# Side-chain swaps in a minibinder against a HEAT repeat protein

Target, a HEAT repeat protein from the PVC group: MPERKSVTAAELMAELEADPEWVARREAKERESEEHRKVCAADQLGLVREIRDAGYDVDSVWDLVNNSPHPVLERRFLGEYPDAYPILVQHLSVPHRKEIREGLIRALTVKDGGPEVESTLLECFYAETDEKMRWVIANALRTAMPYHRRKKHPEIKAALNP

Starting binder, 66 residues: MAVPVDPGRRLPEERLRRVLEILIESLNQNNPDDLARKLRDFTPEERAAVIAVERARRGPDYPLRR

Structure prediction before any mutation:
């Protein structure tokens, strides 16, 4: 039976930082992440400005997504954002990177969006060909579309259980 | 709200390494639910210990919320 080693988190980090191969791998991942964040920031610059003008202090559309206290993450924005819904809906018709489009859909995963949110997500669902994005939209429809209307669309349930 | 971190607490190395690996792999992810799901099977103590060291290493400006 291999011996189980217990360490402090600081001891683990010191051991890893002494390994040049691990450090190089970590630094490469950090550079990749920073480049990706810059590309996404540029893509959503106008969107974020509109959301801020509506009164919501965010750096990204993703700051609206599941914005309640999180066991691991610190949240930048907490609370409801109903005045952003028309902005988010409009931006589903604007060319965006897939990461920002996903953020829009997840931020529209709300019960209080009304007919505009529901109908827009439904149109997006039937137009979407990517299996992963179809799942994201179907998941949003589970929240945004009441069961009695959603049951008329068996494709939505099928997309959640491929 | 946050679990108290005891910096001298000794925890299983393989679990702390796995938490750290998940946090580093999540640097490219926007969706907070993916991170929460991947860390579901770890104790709040294991998660908090690694997060505290990562924040200390990266400084006060390193956000885990992205």
């Amino acid at each position: 039976m291999p011996e189980r080693k217990s360490v402090t988190a600081a001891e683990l980090m010191a051991e890893l930082e002494a390994d040049p191969e691990w450090v190089a791998r970590r630094e490469a991942k950090e550079r990749e992440s920073e480049e990706h964040r810059k590309v996404c920031a540029a893509d959503q610059l106008g969107l974020v400005r509109e959301i801020r003008d509506a009164g919501y202090d965010v750096d990204s559309v993703w700051d609206l997504v599941n914005n309640s206290p999180h066991p691991v993450l610190e949240r930048r924005f907490l609370g409801e954002y109903p005045d952003a819904y028309p902005i988010l809906v409009q931006h589903l018709s604007v060319p965006h990177r897939k990461e920002i489009r996903e953020g829009l859909i997840r931020a529209l995963t709300v019960k209080d969006g009304g007919p505009e949110v529901e109908s827009t997500l439904l149109e997006c669902f039937y137009a979407e060909t990517d299996e992963k994005m179809r799942w994201v939209i179907a998941n949003a429809l589970r929240t945004a579309m009441p069961y009695h209307r959603r049951k008329k669309h068996p494709e939505i349930k099928a997309a959640l259980n491929p | 709200m946050a679990v108290p971190v005891d910096p001298g607490r000794r925890l299983p190395e393989e679990r702390l390494r796995r938490v750290l690996e998940i946090l580093i792999e999540s640097l490219n992810q926007n969706n907070p639910d993916d991170l929460a799901r991947k860390l579901r099977d770890f104790t709040p103590e294991e998660r908090a210990a690694v997060i505290a060291v990562e924040r200390a290493r990266r400084g006060p400006d390193y956000p885990l919320r992205r």

The site spans the target's N-terminal strand and helices, roughly Lys5 to Arg37, and a mostly looped stretch from Asp59 to Arg76. The binder meets it with three helices and their flanking loops. Every structure and every shift in binding described here comes from computation, not experiment.

Each design is built on the running best and compared with it. Target residues are marked as such; all others belong to the binder.

## Design 1: Leu27→Ala, Asn28→Gly

Leu27, ending helix 1, rests on target Glu30, and both it and loop residue Asn28 hydrogen-bond to target Ser33. What does trimming both do?

Result: The pair is predicted to be neutral, so the start remains the running best. Ala27 only grazes target Ser33, but the Gly28 backbone bonds to target His36, perhaps compensating.

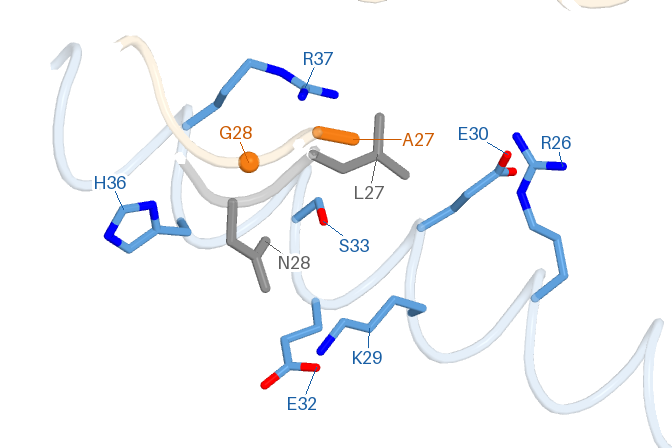
Asn28→Gly and Leu27→Ala near target Glu30, Ser33 and His36, with old side chains gray, new ones orange and target residues blue. Only one of the repeated predictions is pictured each time, with dashes for its possible hydrogen bonds; the text goes by what most predictions agree on, which may be fewer bonds.

## Design 2: Ala49→Ser, Leu64→Phe

Ala49 in helix 3 brushes target Ala9, while Leu64 in the tail lies against target Leu73. How do a hydroxyl and a ring fare?

Result: The score does not separate this design from the running best. Ser49 stays marginal, and Phe64 reaches target Glu74 as well as Leu73, without evident benefit.

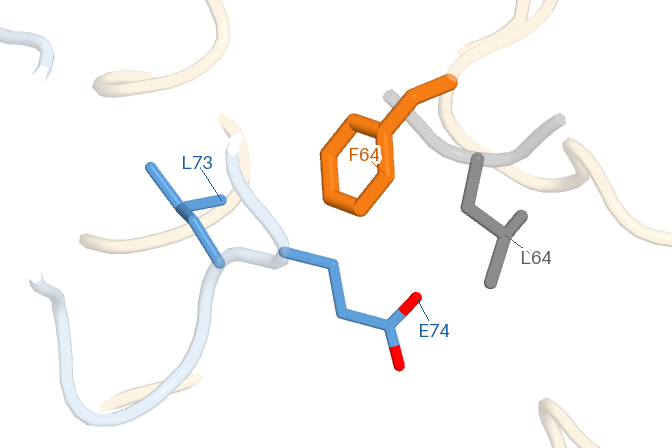
Leu64→Phe beside target Leu73 and Glu74.

## Design 3: Glu13→Lys, Arg58→His

Glu13 in helix 1 forms a salt bridge with target Lys5 but sits near target Glu15. Arg58 in helix 3 bridges to target Glu30 but sits near target Arg26. What follows from changing both charges?

Result: The predicted effect is neutral, and neither swap is kept. Lys13 bridges to target Glu15 instead, and His58 hydrogen-bonds to target Arg26 and Glu30, plausibly an even trade.

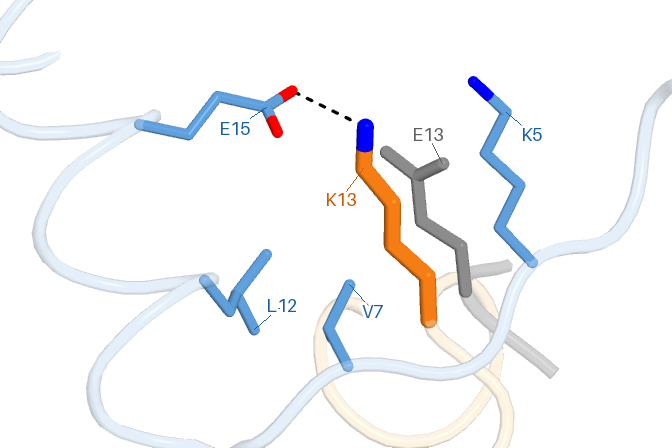
Glu13→Lys with target Lys5, Val7, Leu12 and Glu15.

## Design 4: Leu16→Pro, Ile24→Arg

In helix 1, Leu16 skims target Val7 to Ala9 and Leu12, while Ile24 lies against target Trp22, Arg26 and Lys29. How does the helix respond?

Result: The swaps are predicted to be strongly deleterious, and no reliable binding arrangement emerges. Proline may disrupt the helix, and arginine may be repelled by the two basic neighbours; either could suffice.

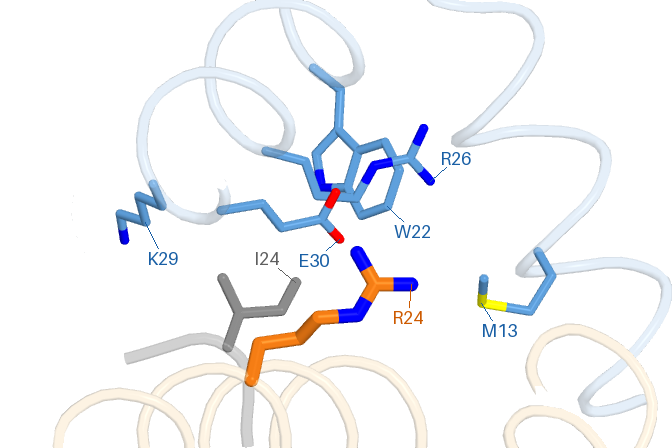
Ile24→Arg with target Trp22, Arg26 and Lys29.

## Design 5: Glu13→Asp, Arg55→Tyr

Glu13 contacts target Lys5 and Val7, and Arg55 in helix 3 forms a salt bridge with target Glu74. What do a shorter acid and an aromatic ring do?

Result: This design is inferior by the score. Asp13 keeps target Lys5 but loses Val7, and uncharged Tyr55 hardly reaches target Glu74. Both losses could contribute.

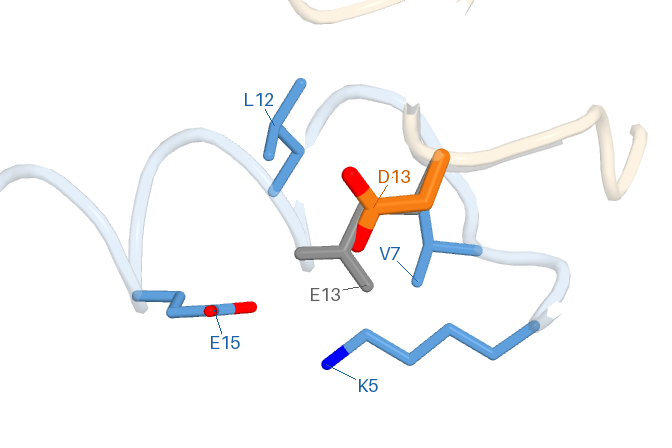
Glu13→Asp with target Lys5, Val7 and Glu15.

## Design 6: Leu27→Val, Val50→Ala, Glu54→Gln

Leu27 rests on target Glu30. In helix 3, Val50 grazes target Ala9 and Glu54 pairs with target Arg26. What happens when all three change?

Result: The combination is predicted to be deleterious. Val27 makes only slight contact, Ala50 none that persists, and Gln54 gives up the salt bridge. Leu20 also leaves target Met13, so the cost may be spread out.

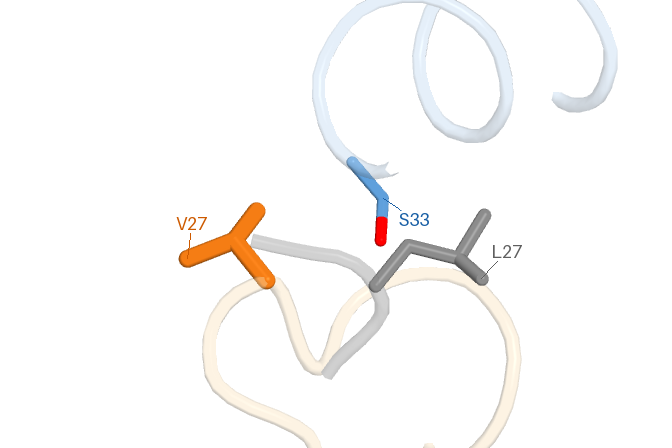
Leu27→Val near target Ser33, with the old binder overlaid on the new pose.

## Design 7: Asn28→Gly, Arg58→His

Asn28 bonds to the backbone of target Ser33, and Arg58 lies between attraction to target Glu30 and repulsion from target Arg26. How do these two swaps combine?

Result: The pair is predicted to be beneficial and becomes the running best. The Gly28 backbone bonds to target His36, and His58 to target Arg26. Glycine's flexibility and relief of the repulsion may both help, although each swap appeared earlier in a neutral design.

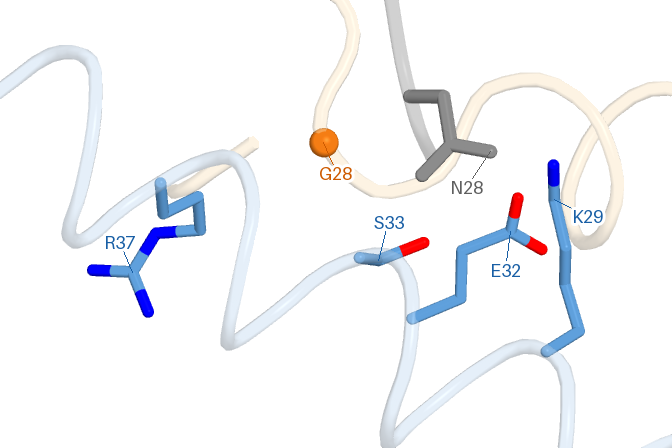
Asn28→Gly near target Lys29, Glu32, Ser33 and Arg37.

## Design 8: Leu11→Phe, Glu13→Lys, Leu27→Ala

Loop residue Leu11 pairs backbone to backbone with target Val7, Glu13 bridges to target Lys5, and Leu27 rests on target Glu30. Where does this trio rank?

Result: By the score it is inferior to the new running best. Phe11 keeps the backbone bond, Ala27 gains one to target Arg37, and Lys13 switches to target Glu15. Arg17 loses its own bridge to that glutamate, suggesting competition.

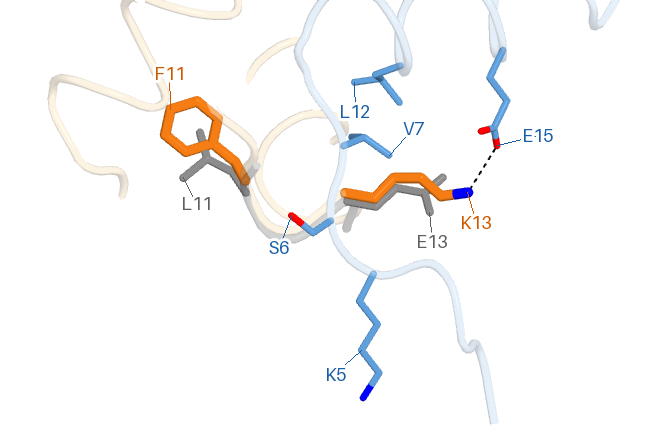
Glu13→Lys and Leu11→Phe with target Lys5, Val7 and Glu15.

## Design 9: Leu11→Phe, Leu27→Ala, Arg47→Val

Leu11 again starts paired with target Val7, and Leu27 against target Glu30. Arg47 in helix 3 only skims target Pro71 and Val72. What does this set do?

Result: Superior by the score, it becomes the running best, adding three swaps to Gly28 and His58. Phe11 and Ala27 bond as in design 8, while Val47 nestles against target His70 and Val72, where a compact nonpolar group plausibly fits better. The contrast with design 8 points to Val47, the retained Glu13, or both.

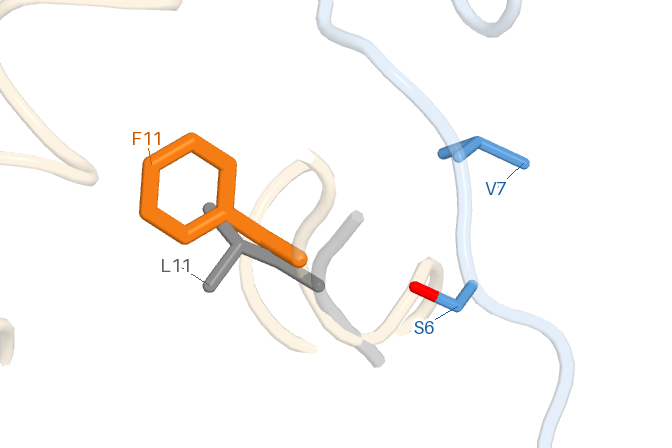
Leu11→Phe beside target Ser6 and Val7.

## Design 10: Phe11→Lys, Leu20→Met, Pro32→Asn

Phe11 pairs with target Val7, Leu20 in helix 1 touches target Met13 and Trp22, and Pro32 in helix 2 lies against target Trp62 and Arg75. How do more flexible residues fare?

Result: The predicted effect is severely deleterious. Lys11 loses steady contact, Met20 shifts toward target Ala9 and Leu12, and Asn32 leaves target Trp62. Arg10 also releases target Ser6, suggesting that the N-terminal pairing loosens.

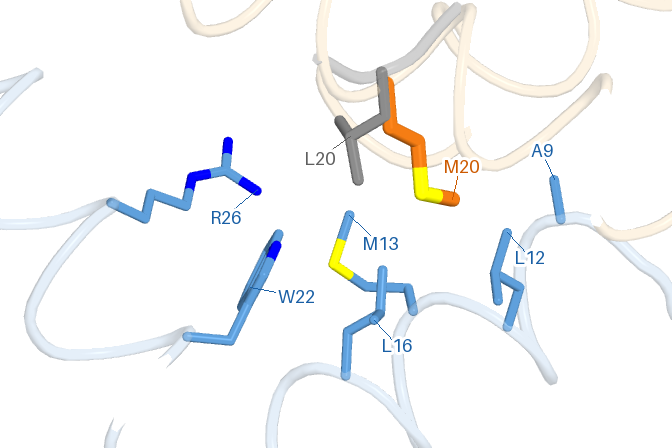
Leu20→Met among target Ala9, Leu12, Met13 and Trp22.

## Design 11: Ala36→Val, Leu64→Glu

Ala36 in helix 2 touches target Ser68, and Leu64 now lies along target Glu74 to Arg76. What do added bulk and an acid do?

Result: The swaps are predicted to be neutral and are not kept. Val36 meets target His70. Glu64 sits near the like charge of target Glu74, perhaps offset by a new bridge from Arg65 to target Asp59.

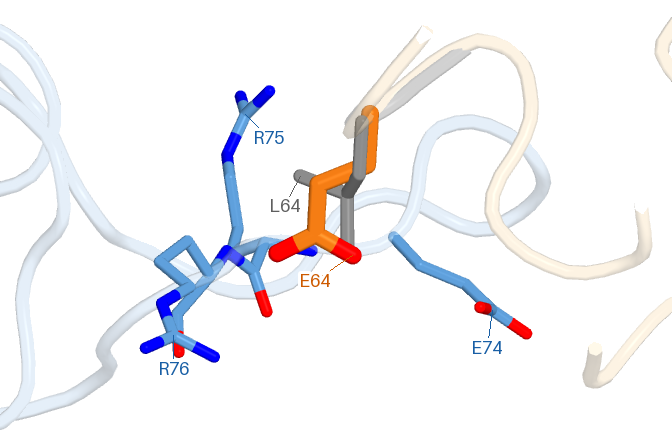
Leu64→Glu with target Glu74, Arg75 and Arg76.

## Design 12: Glu25→Asp, Gly28→Ser

Glu25 in helix 1 grazes target Lys29, and the Gly28 backbone bonds to target Ser33 and His36. What changes with aspartate and serine?

Result: The score shows little difference, and the running best stands. Asp25 bridges to target Lys29 and Ser28 keeps both backbone bonds. Ile24 loses target Trp22, which may cancel any gain.

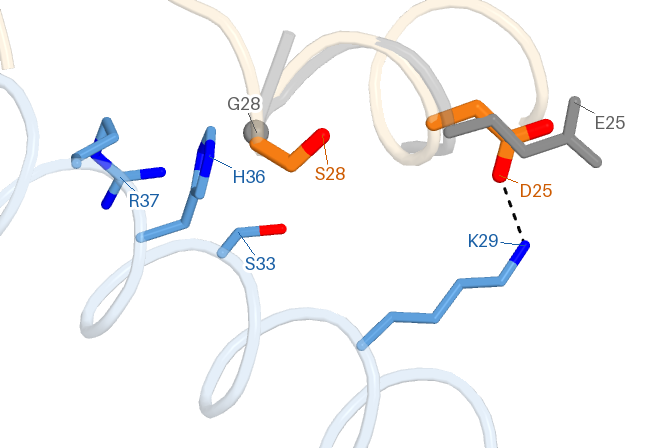
Gly28→Ser and Glu25→Asp with target Lys29, Ser33 and His36.

## Design 13: Ile24→Glu, Asn31→Val, Leu64→Trp

Ile24 touches target Trp22, Arg26 and Lys29, loop residue Asn31 rests on target Trp62, and Leu64 follows target Glu74 to Arg76. How does the interface respond?

Result: This design is far inferior by the score. Glu24 bridges to target Arg26, and Trp64 meets target Leu73 and Glu74. However, positions 20 and 24 lose target Trp22, and 30 and 31 lose target Trp62, probably outweighing those gains.

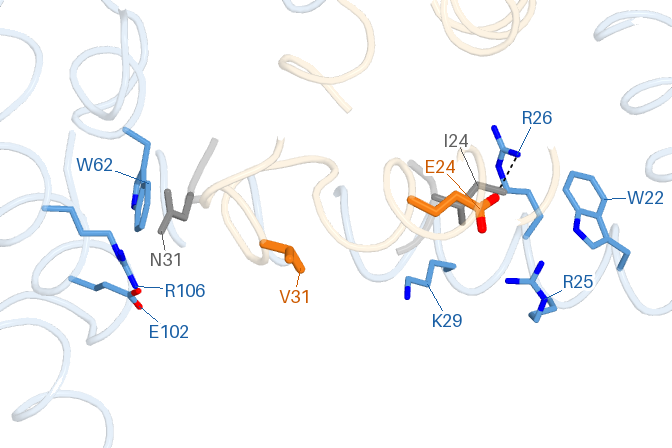
Ile24→Glu and Asn31→Val with target Trp22, Arg26 and Trp62.

## Design 14: Gly8→Glu, Glu13→Asp

Loop residue Gly8 brushes target Thr8, while Glu13 binds target Lys5 through backbone and side chain and touches target Val7 and Leu12. What do these acids do?

Result: They are predicted to be strongly deleterious, and the binder sits differently. Glu8 has no lasting contact, and Asp13 touches only target Ser6. Aspartate may be too short here, or the loop may need glycine's flexibility.

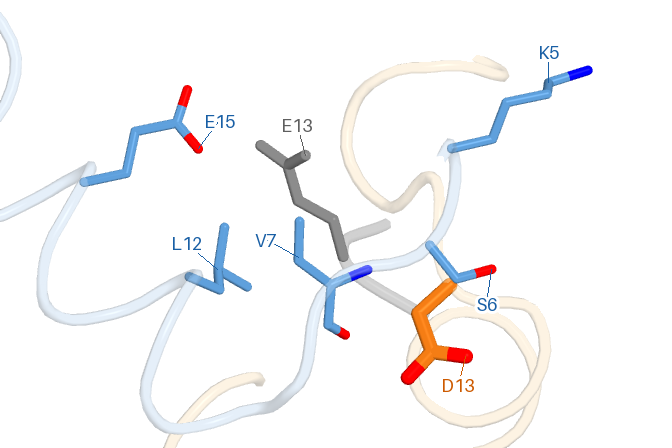
Glu13→Asp with target Lys5, Ser6, Val7 and Leu12.

## Design 15: Leu16→Tyr, Asp33→Asn, Pro63→Val

Leu16 touches target Ala9, Asp33 in helix 2 hydrogen-bonds to target Asn67 and Ser68, and Pro63 in the tail skims target Leu73. How does this set compare?

Result: The score places it far below the running best. Tyr16 spreads over target Val7 to Ala9, Asn33 trades its bonds for contact with target Asn66, and Val63 loses touch. Val47 also leaves target His70, so the bulky tyrosine may be displacing the binder.

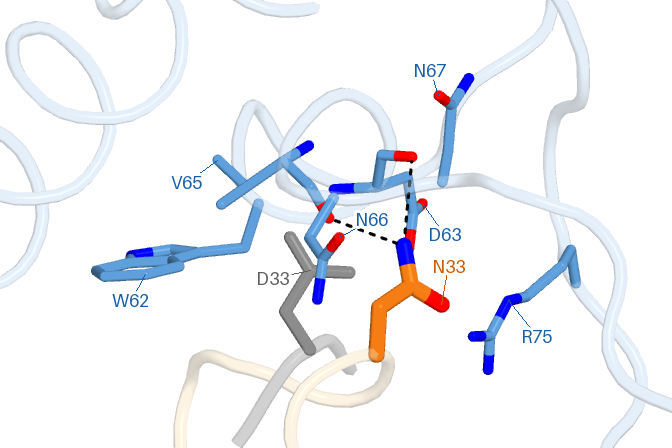
Asp33→Asn near target Asn66 and Asn67, with the old binder overlaid on the new pose.

## Design 16: Leu16→Ala, Val47→Lys, Val50→Asn

Leu16 touches target Ala9, Val50 grazes it, and Val47 sits against target His70 and Val72. What follows from smaller or more polar side chains?

Result: A large deleterious effect is predicted. Ala16 only skims the target, and neither Lys47 nor Asn50 holds a contact. Removing nonpolar surface from both parts of the site is the likely cause.

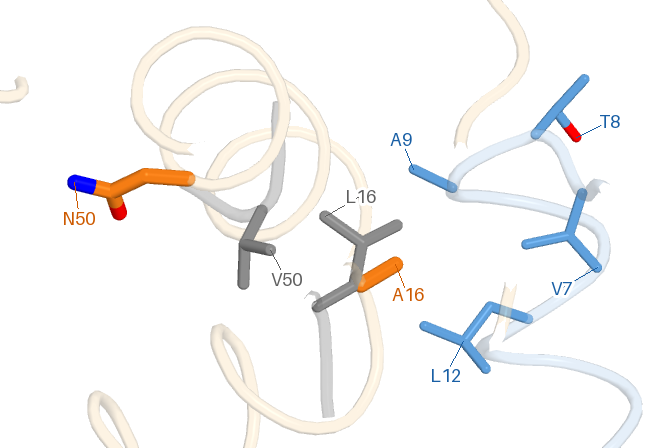
Leu16→Ala and Val50→Asn near target Val7, Ala9 and Leu12.

## Design 17: Phe11→Tyr, Asp33→Asn, Arg66→Phe

Phe11 pairs with target Val7, Asp33 bonds to target Asn67 and Ser68, and terminal Arg66 touches target Asp59. What do these swaps do together?

Result: They are predicted to be neutral and are not carried forward. Tyr11 keeps the backbone pairing, while Asn33 and Phe66 lose nearly all contact. Asn33 alone therefore seems unlikely to explain design 15.

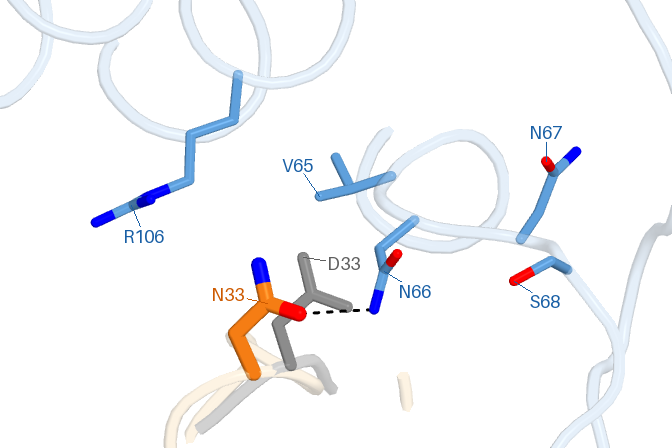
Asp33→Asn with target Asn66, Asn67 and Ser68.

## Design 18: Arg9→Leu, Gly28→Asp, Arg66→Val

Loop residue Arg9 skims target Val7 and Thr8, Gly28 bonds to target Ser33 and His36, and Arg66 touches target Asp59. How does a more acidic binder fare?

Result: It is about level with the running best by the score, and is not kept. Leu9 and Val66 are peripheral. Asp28 preserves the backbone bonds and adds one to target His36, but Ile24 again loses target Trp22.

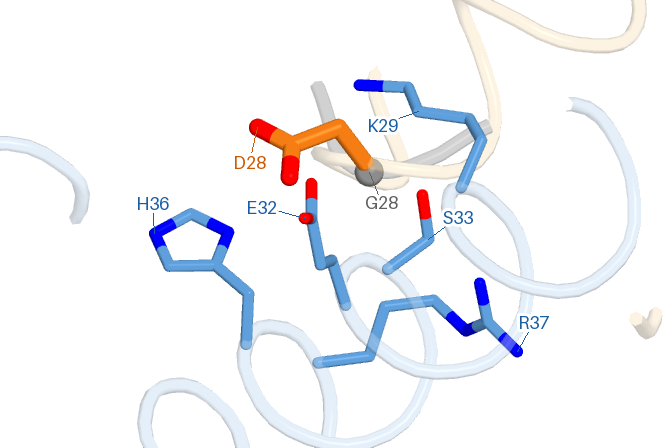
Gly28→Asp with target Ser33 and His36.

## Design 19: Leu20→Ile, Ala27→Met, Pro63→Glu

Leu20 touches target Met13 and Trp22, the Ala27 backbone bonds to target Arg37, and Pro63 skims target Leu73. What is the effect of changing all three?

Result: The prediction is neutral, leaving the running best in place. Ile20 contacts target Leu12, Met13 and Leu16, Met27 lies on target Lys29 and Glu30, and Glu63 stays marginal. New packing seems simply to replace old contacts.

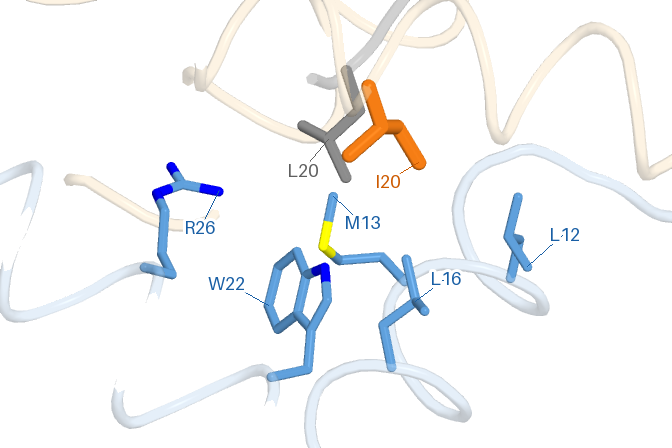
Leu20→Ile among target Leu12, Met13, Leu16 and Trp22.

## The overall best

Design 9 is the overall best, carrying Leu11→Phe, Leu27→Ala, Asn28→Gly, Arg47→Val and Arg58→His. It is far superior to the start by the score, and its interface is predicted with confidence.

Final sequence: MAVPVDPGRRFPEERLRRVLEILIESAGQNNPDDLARKLRDFTPEEVAAVIAVERARHGPDYPLRR

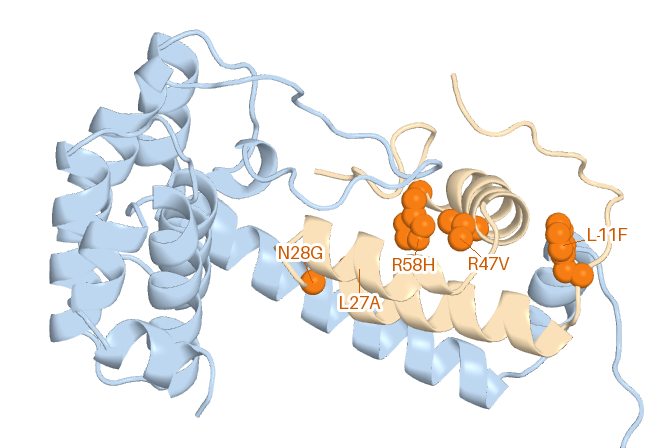
The whole final complex, with the target pale blue, the binder pale orange and side chains that differ from the start as orange spheres.

## What this target wants

Because swaps came in groups, each preference is an inference. The predictions favor backbone pairing of positions 11 and 13 with target Val7 and Lys5, with an aromatic residue fitting at 11 and glutamate preferred at 13. They favor medium-sized nonpolar side chains at 16, 20 and 24, facing target Ala9, Met13 and Trp22, and valine at 47 against target His70 and Val72.

Around target Arg26, the favored arrangement is Glu54 with His58, while Arg55 pairs with target Glu74. Positions 27 and 28 bond through their backbones, and alanine and glycine suffice. Asn30, Asn31 and Pro32 cover target Trp62. The tail tolerates several swaps.

The predictions argue against charges at 24, lysine at 11 or 47, aspartate at 13, and proline, alanine or tyrosine at 16. They also discourage giving up packing on the target's two tryptophans to gain a salt bridge.